Researcher: The target is the inhibitor I9 domain of subtilisin-like protease 10 from Arthroderma otae.

Target sequence: SYIVVLKNDISSDDFKSHVAWATGVHNANVAKRDVPLAGMQRTFEMDIFKGYSGAFDRATLDDLLKNEQVDYIEPDRM

Starting nanobody, numbered sequentially along the chain: QVQLVESGGGLVQPGGSLRLSCAASGFTLTTYVMYWVRQAPGKGPEWLSHMYPDGIRIKYTDSVKGRFTISRDNAKNTLYLQMNSLKPDDTAVYYCVALELSYDVRPYWGQGTQVTVSS

The predicted pose of the binder on its target:
Amino acid sequence: SYIVVLKNDISSDDFKSHVAWATGVHNANVAKRDVPLAGMQRTFEMDIFKGYSGAFDRATLDDLLKNEQVDYIEPDRM
Amino acid sequence: QVQLVESGGGLVQPGGSLRLSCAASGFTLTTYVMYWVRQAPGKGPEWLSHMYPDGIRIKYTDSVKGRFTISRDNAKNTLYLQMNSLKPDDTAVYYCVALELSYDVRPYWGQGTQVTVSS
């Protein structure tokens, strides 16, 4: 799994739109490639941090990294 | 036990400088995203700066860019905030925050150190 960290200046409305978009990107990539990954798992909206975790394939991660709202992607260290 | 202890606050004249320290124990700070946050009286917390675990990706809010510098000393497990060209608007309690990027993302806050910028 991966943790996607968004830029600190993202609004709550833009965060919700981003999460919806990211879910759609995953669903499209899974449908196209028949990859058995769950996608979006948890969202985090705190005063100093907005982001989400998920099981995403490389195609989805590449698409997420292109989005200007994404600050950093980290492998989940569970 | 995760603990963060800030120090280095005090009274300083406008235009002056201070260096804040955040001593970490119970974890290695190079494995967390480290933040500086401040809170002025009657206001919510304001994010100032953060440093990712690699120590390379560093971000600043616009109001402190060019004046404040985040850094760390891995041997001392200590985070720093060098504050230059201080203004009365910088008066606040300054907090160090460690964010663990894991399945259950969790922030750990220090107790804070008071910075007062006044003539």

Modeller: Every structure and outcome here is a computed prediction, with no laboratory measurement behind it.

Researcher: What does K59F in the nanobody's CDR2 do, combined with L99Y/V105R in CDR3?

Modeller: That mutant comes out behind in the prediction. It adds two aromatic rings and moves a positive charge into CDR3, but neither it nor the starting design has a reliable placement on the target, so contacts cannot explain the difference. The start remains the baseline.

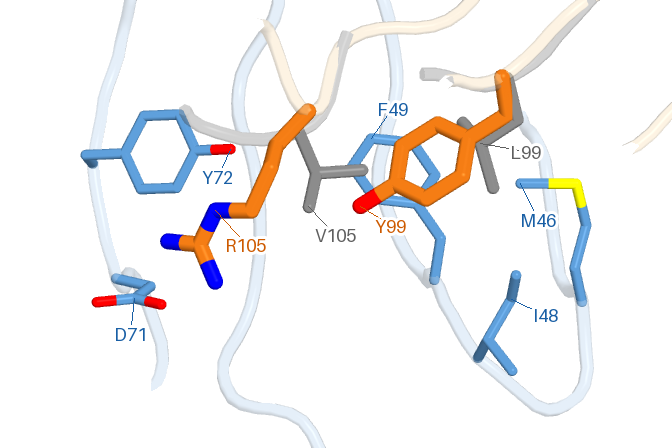
V105R and L99Y near target M46, I48, F49, D71 and Y72, with the old binder overlaid on the new pose, old side chains gray, new ones orange and target residues blue. These views use one predicted model apiece and draw its polar contacts as dashes; a bond that most other predictions lack is treated as absent in the text.

Researcher: How about Y35I in CDR1 with S102G in CDR3?

Modeller: The calculation disfavors it. Isoleucine removes a ring and a hydroxyl, and glycine tends to loosen a loop. Where this nanobody sits is still uncertain, so I cannot tie either change to the result.

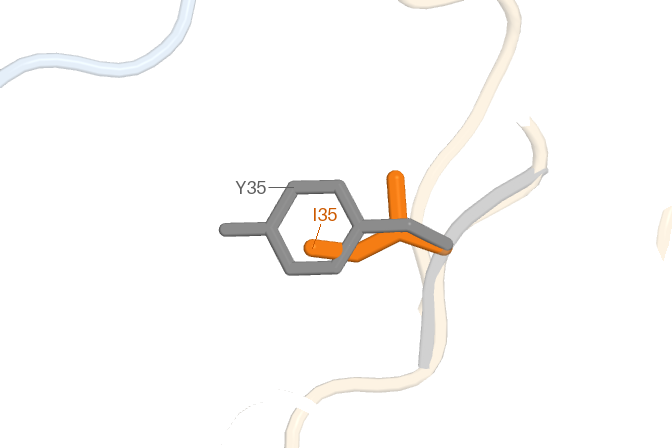
Y35I with the old binder overlaid on the new pose and no target residue near enough to draw.

Researcher: And Y35F/L101E/S102I?

Modeller: The predicted effect is negative. Position 35 loses only its hydroxyl, while CDR3 trades a leucine for an acid and a serine for a branched hydrocarbon. Again there is no trustworthy pose to interpret.

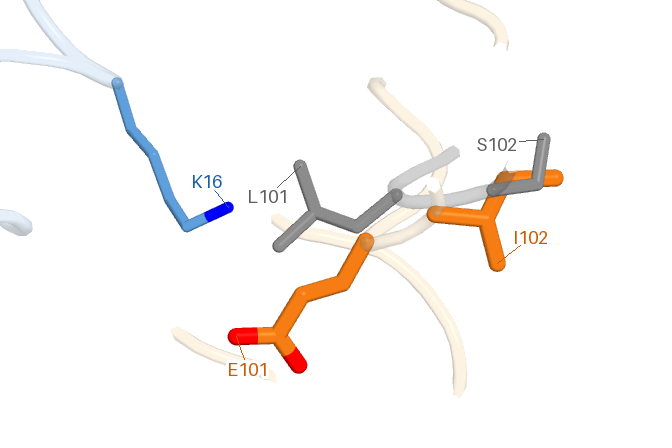
L101E and S102I with target K16, the old binder overlaid on the new pose.

Researcher: What if only CDR3 changes, with V97A/S102L?

Modeller: That is expected to hurt. One side chain shrinks at the base of the loop and another grows in its middle, but the complex stays too uncertain to say which matters.

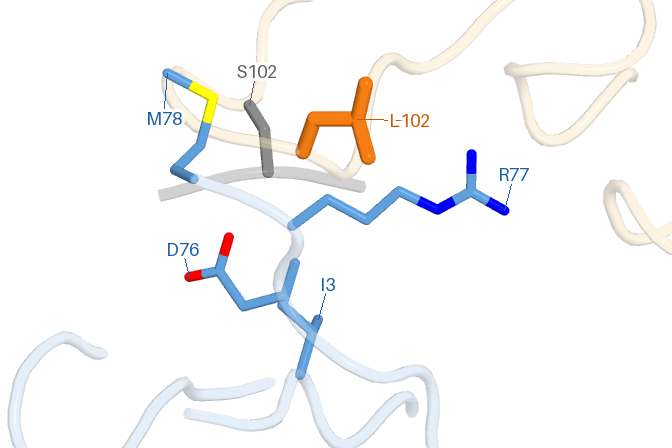
S102L beside target I3, D76, R77 and M78.

Researcher: Y35R/Y52D puts opposite charges in CDR1 and CDR2. How does it fare?

Modeller: It falls behind the baseline in the prediction. Exchanging these two tyrosines for charged residues yields no dependable binding mode, and so no contacts to offer a reason.

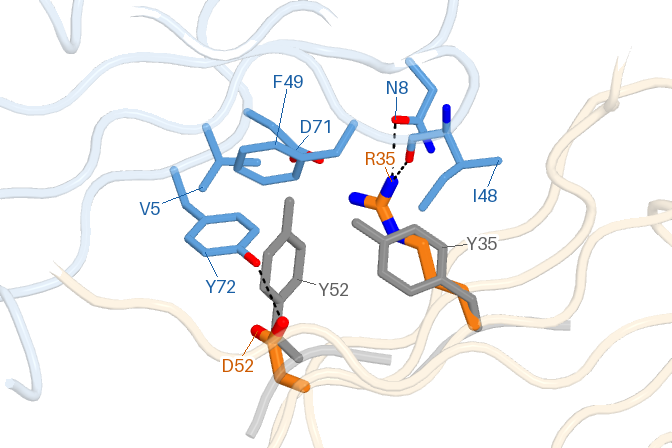
Y52D and Y35R near target V5, N8, I48, F49, D71 and Y72.

Researcher: And the same arginine in Y35R/V105L?

Modeller: This is also expected to be a weaker binder than the start. With a slightly longer hydrophobic side chain in CDR3 as the arginine's partner, the nanobody still finds no convincing site.

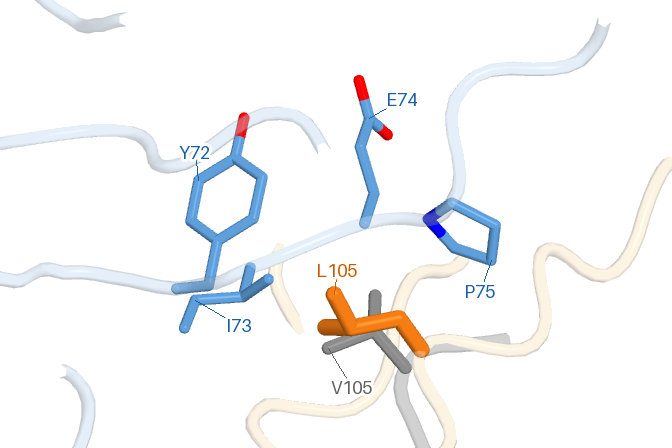
V105L near target Y72, I73, E74 and P75, the old binder overlaid on the new pose.

Researcher: What comes of R57Y/S102P/D104E?

Modeller: Its predicted effect is negative. CDR2 loses a positive charge, while CDR3 gains a rigid proline and a longer acid. The placement is unresolved, leaving the cause open. The baseline is still the starting sequence.

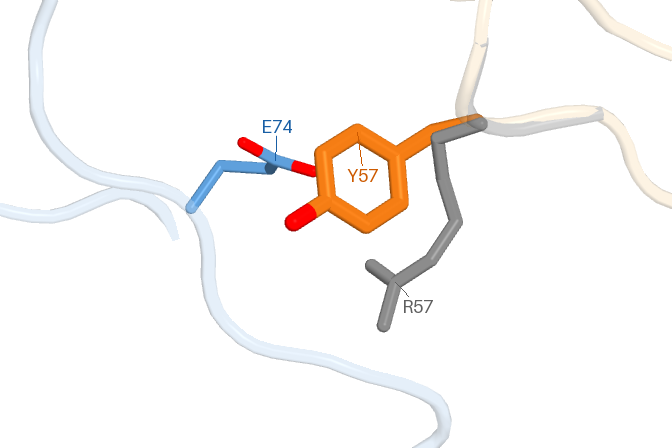
R57Y near target E74, the old binder overlaid on the new pose.

Researcher: What about H50R/Y52N, both in CDR2?

Modeller: It comes out far ahead in the prediction and becomes the baseline. The nanobody now has a well-defined pose against the target's strands. Its R50 forms a salt bridge with target D71 and lies against target Y72, while its N52 hydrogen-bonds to target E74.

Arginine suits this spot because it offers both a positive tip for the acid and a long stem for the ring. Removing the bulky tyrosine may also let the surfaces meet, but the substitutions arrive together, so neither can take the credit alone.

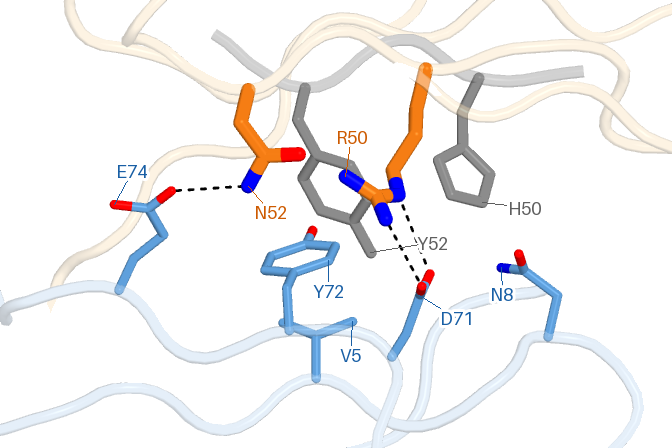
Y52N and H50R among target V5, N8, D71, Y72 and E74.

Researcher: On that baseline, what does T31Q/Y35L/L101R do?

Modeller: The calculation strongly disfavors it, and the defined pose disappears. In the baseline, nanobody T31 only grazes target R77, but Y35 rests on target F49 and hydrogen-bonds to target Y72. Nanobody L101 sits against target I3 and E74, with a backbone-to-backbone hydrogen bond to target R77.

Leucine at 35 cannot supply tyrosine's hydrogen bond, and arginine at 101 brings a charge to a partly hydrophobic spot. Either could plausibly account for the loss.

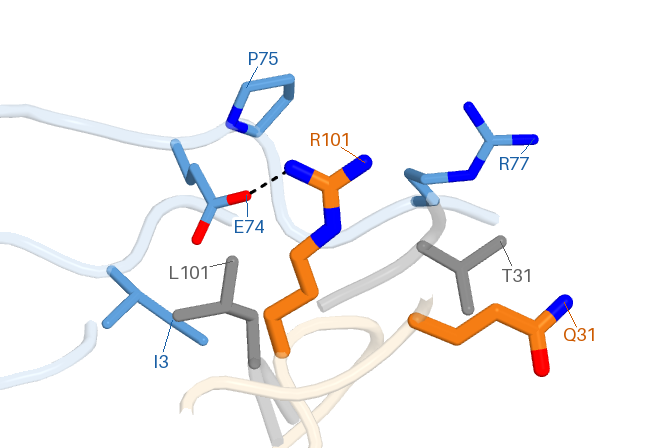
L101R and T31Q near target I3, E74, P75 and R77.

Researcher: And R50N/N52F/L101V?

Modeller: That is expected to hurt badly, and no reliable pose remains. Asparagine at 50 lacks the charge and reach that arginine uses at target D71 and Y72. Phenylalanine at 52 cannot keep the hydrogen bond to target E74, and valine at 101 has less reach toward target I3. Three contact points change at once, so their shares are unknown.

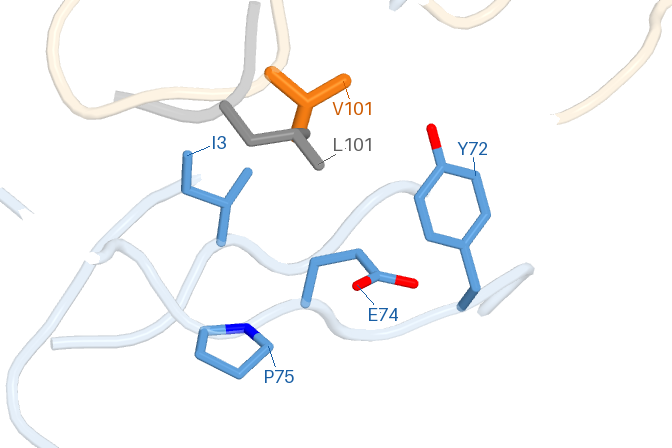
L101V beside target I3, Y72, E74 and P75.

Researcher: How does N52L/P53R in CDR2 compare?

Modeller: It is favored by the calculation and takes over as the baseline. Position 52 gives up its hydrogen bond to target E74, and the leucine leans on target Y72 instead. At 53, proline merely rested against E74. Arginine keeps that contact, adds a salt bridge to it, and hydrogen-bonds to the backbone of target P75.

My inference is that the pair divides the work well, with hydrocarbon against the ring and positive charge against the acid.

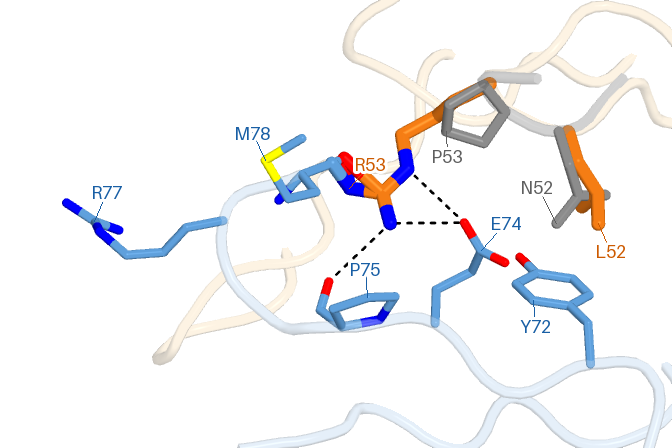
P53R and N52L near target Y72, E74, P75, R77 and M78.

Researcher: What happens with Y35S/R50Y/Y103V?

Modeller: The predicted effect is strongly negative, and the placement becomes uncertain again. Serine at 35 is too small to replace tyrosine against target F49 and Y72. Tyrosine at 50 cannot form the salt bridge with target D71. Valine at 103 replaces a tyrosine that both touched and hydrogen-bonded to target R42. The mutant is consistent with those contacts mattering, without singling one out.

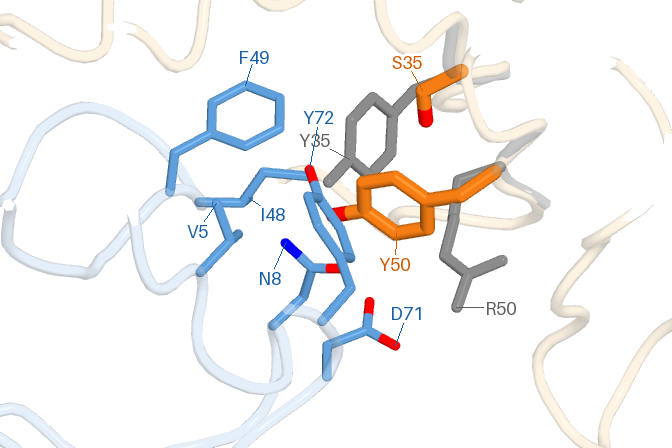
R50Y and Y35S near target V5, N8, I48, F49, D71 and Y72, the mutant overlaid on the earlier design's pose.

Researcher: What about E100R/Y103R/P107A, all in CDR3?

Modeller: It is expected to be a stronger binder, and it becomes the baseline. Position 100 has no persistent target contact as either residue. At 103, tyrosine's contacts with target R42 give way to a backbone hydrogen bond with target D76. Alanine at 107 keeps proline's contact with target F49 but not with M46. Nanobody V105 also leaves target I3, and nanobody W109 loses a hydrogen bond to target D47.

The contacts do not explain the gain. Added positive charge may suit this acidic surface, or the loop may settle better without proline, but both are guesses.

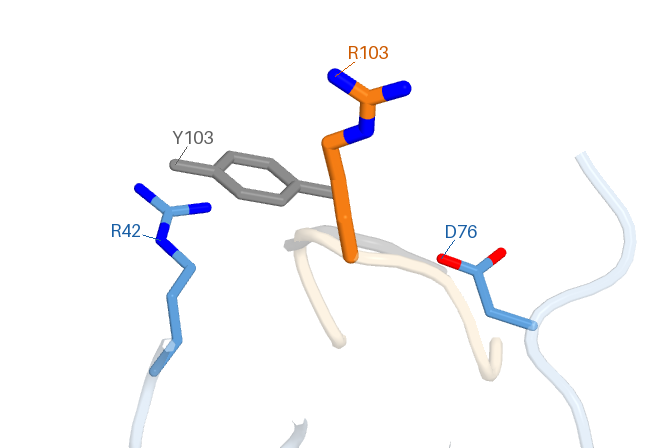
Y103R beside target R42 and D76.

Researcher: How does V33Y/L52Y/R106K do, with one substitution in each CDR?

Modeller: It comes out far behind in the prediction, and the pose shifts. Nanobody V33 and L52 both lay against target Y72. Now Y33 touches target F49 and hydrogen-bonds to E74, while Y52 touches target V5 and Y72 and hydrogen-bonds to D71. Lysine at 106 loses arginine's faint contact with target M46.

Nanobody R57 gains a contact with target Y72, but Y35 abandons target F49 and Y72 for I48, which nanobody V37 no longer touches. The two larger rings probably push the nanobody out of a better fit, despite their new hydrogen bonds.

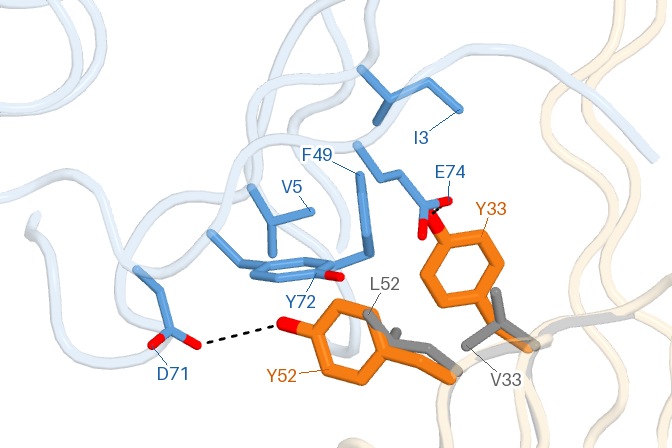
L52Y and V33Y among target I3, V5, F49, D71, Y72 and E74, the old binder overlaid on the new pose.

Researcher: And L99V/L101Y in CDR3?

Modeller: It is expected to be a much weaker binder. Valine at 99 still touches target F49, as leucine did. At 101, leucine lay against target I3 and E74, whereas tyrosine reaches I3, V5, F49 and Y72 and hydrogen-bonds to Y72.

Nanobody V105 moves onto target F49, but V97 and A107 lose it, and W109 comes away from target D47. The pair seems to disturb how the loop surrounds F49, which could outweigh the tyrosine's wider reach.

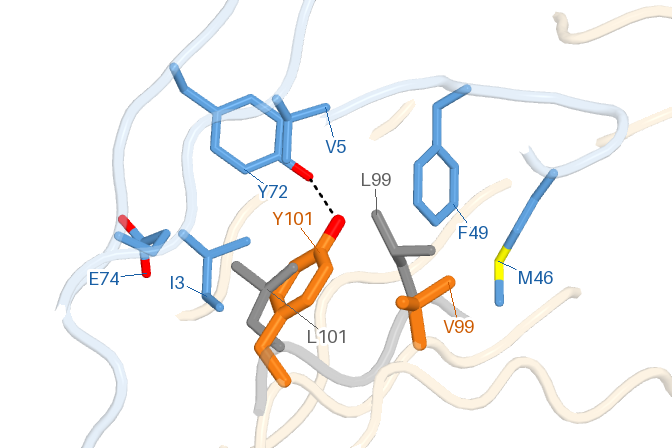
L101Y and L99V among target I3, V5, M46, F49, Y72 and E74.

Researcher: What does L52Y/R53Y/R103Y do?

Modeller: It is heavily disfavored by the calculation. Tyrosine at 52 keeps leucine's contact with target Y72 and also touches and hydrogen-bonds to E74. Tyrosine at 53 makes no lasting contact, forfeiting arginine's hold on target E74 and P75. Tyrosine at 103 retains the backbone hydrogen bond to target D76, so that bond does not require arginine, and it touches target R42.

Nanobody Y35 and V97 pick up target I48, and L101 picks up F49. However, V33 leaves target Y72, and Y35 again loses F49 and Y72. That rearrangement and the missing salt bridge are plausible causes.

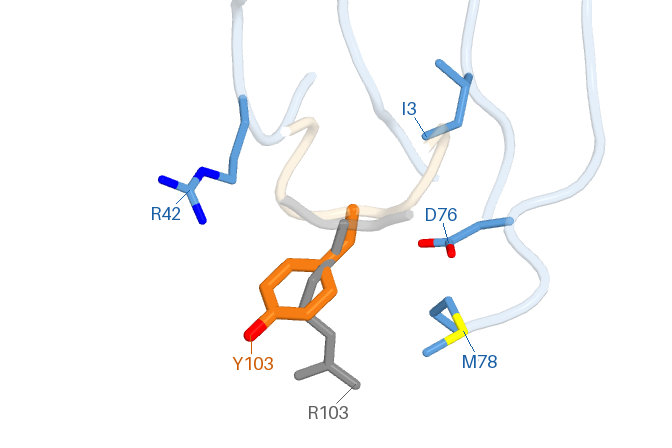
R103Y near target I3, R42, D76 and M78.

Researcher: Which design is best overall?

Modeller: The one carrying H50R/Y52L/P53R/E100R/Y103R/P107A relative to the start. It comes out far ahead of that start in the prediction, with a confidently modelled interface.

Its sequence: QVQLVESGGGLVQPGGSLRLSCAASGFTLTTYVMYWVRQAPGKGPEWLSRMLRDGIRIKYTDSVKGRFTISRDNAKNTLYLQMNSLKPDDTAVYYCVALRLSRDVRAYWGQGTQVTVSS

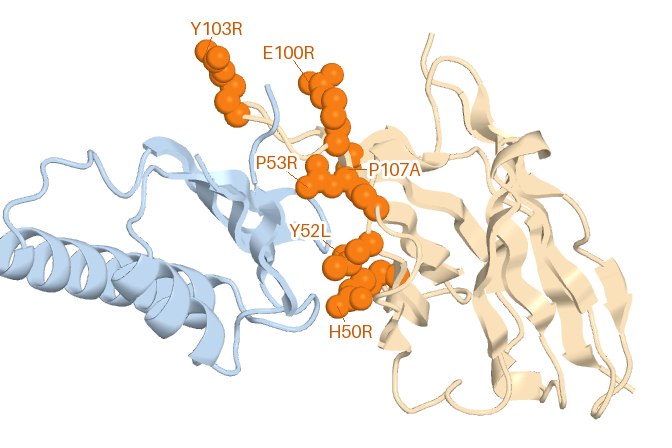
The whole final complex, with the target pale blue, the binder pale orange and side chains that differ from the start as orange spheres.

Researcher: So what does this target want from a binder?

Modeller: The predictions favor positive side chains facing the acids on its strands. Nanobody R50 and K59 pair with target D71, and R53 and R57 with target E74. Nanobody D104 supplies the opposite charge for target R42, while position 103 holds target D76 through a backbone hydrogen bond.

Around the target's rings, they favor compact hydrophobic residues: nanobody V33 and L52 on Y72, and V97, L99 and A107 on F49. Nanobody Y35 links both rings, with the shape to lie against F49 and a hydroxyl to bond with Y72. Nanobody L101 covers target I3, and V105 covers target F44 and M46. From the framework, V37, W47 and W109 meet the target's loop residues I48, N8 and D47, respectively.

They disfavor mutants that remove the arginines at 50 or 53, replace Y35 or L101, or put aromatic rings at 33 or 52, even when those rings make new contacts. Since every mutant combines substitutions, these are predicted patterns, and no single residue's contribution is isolated.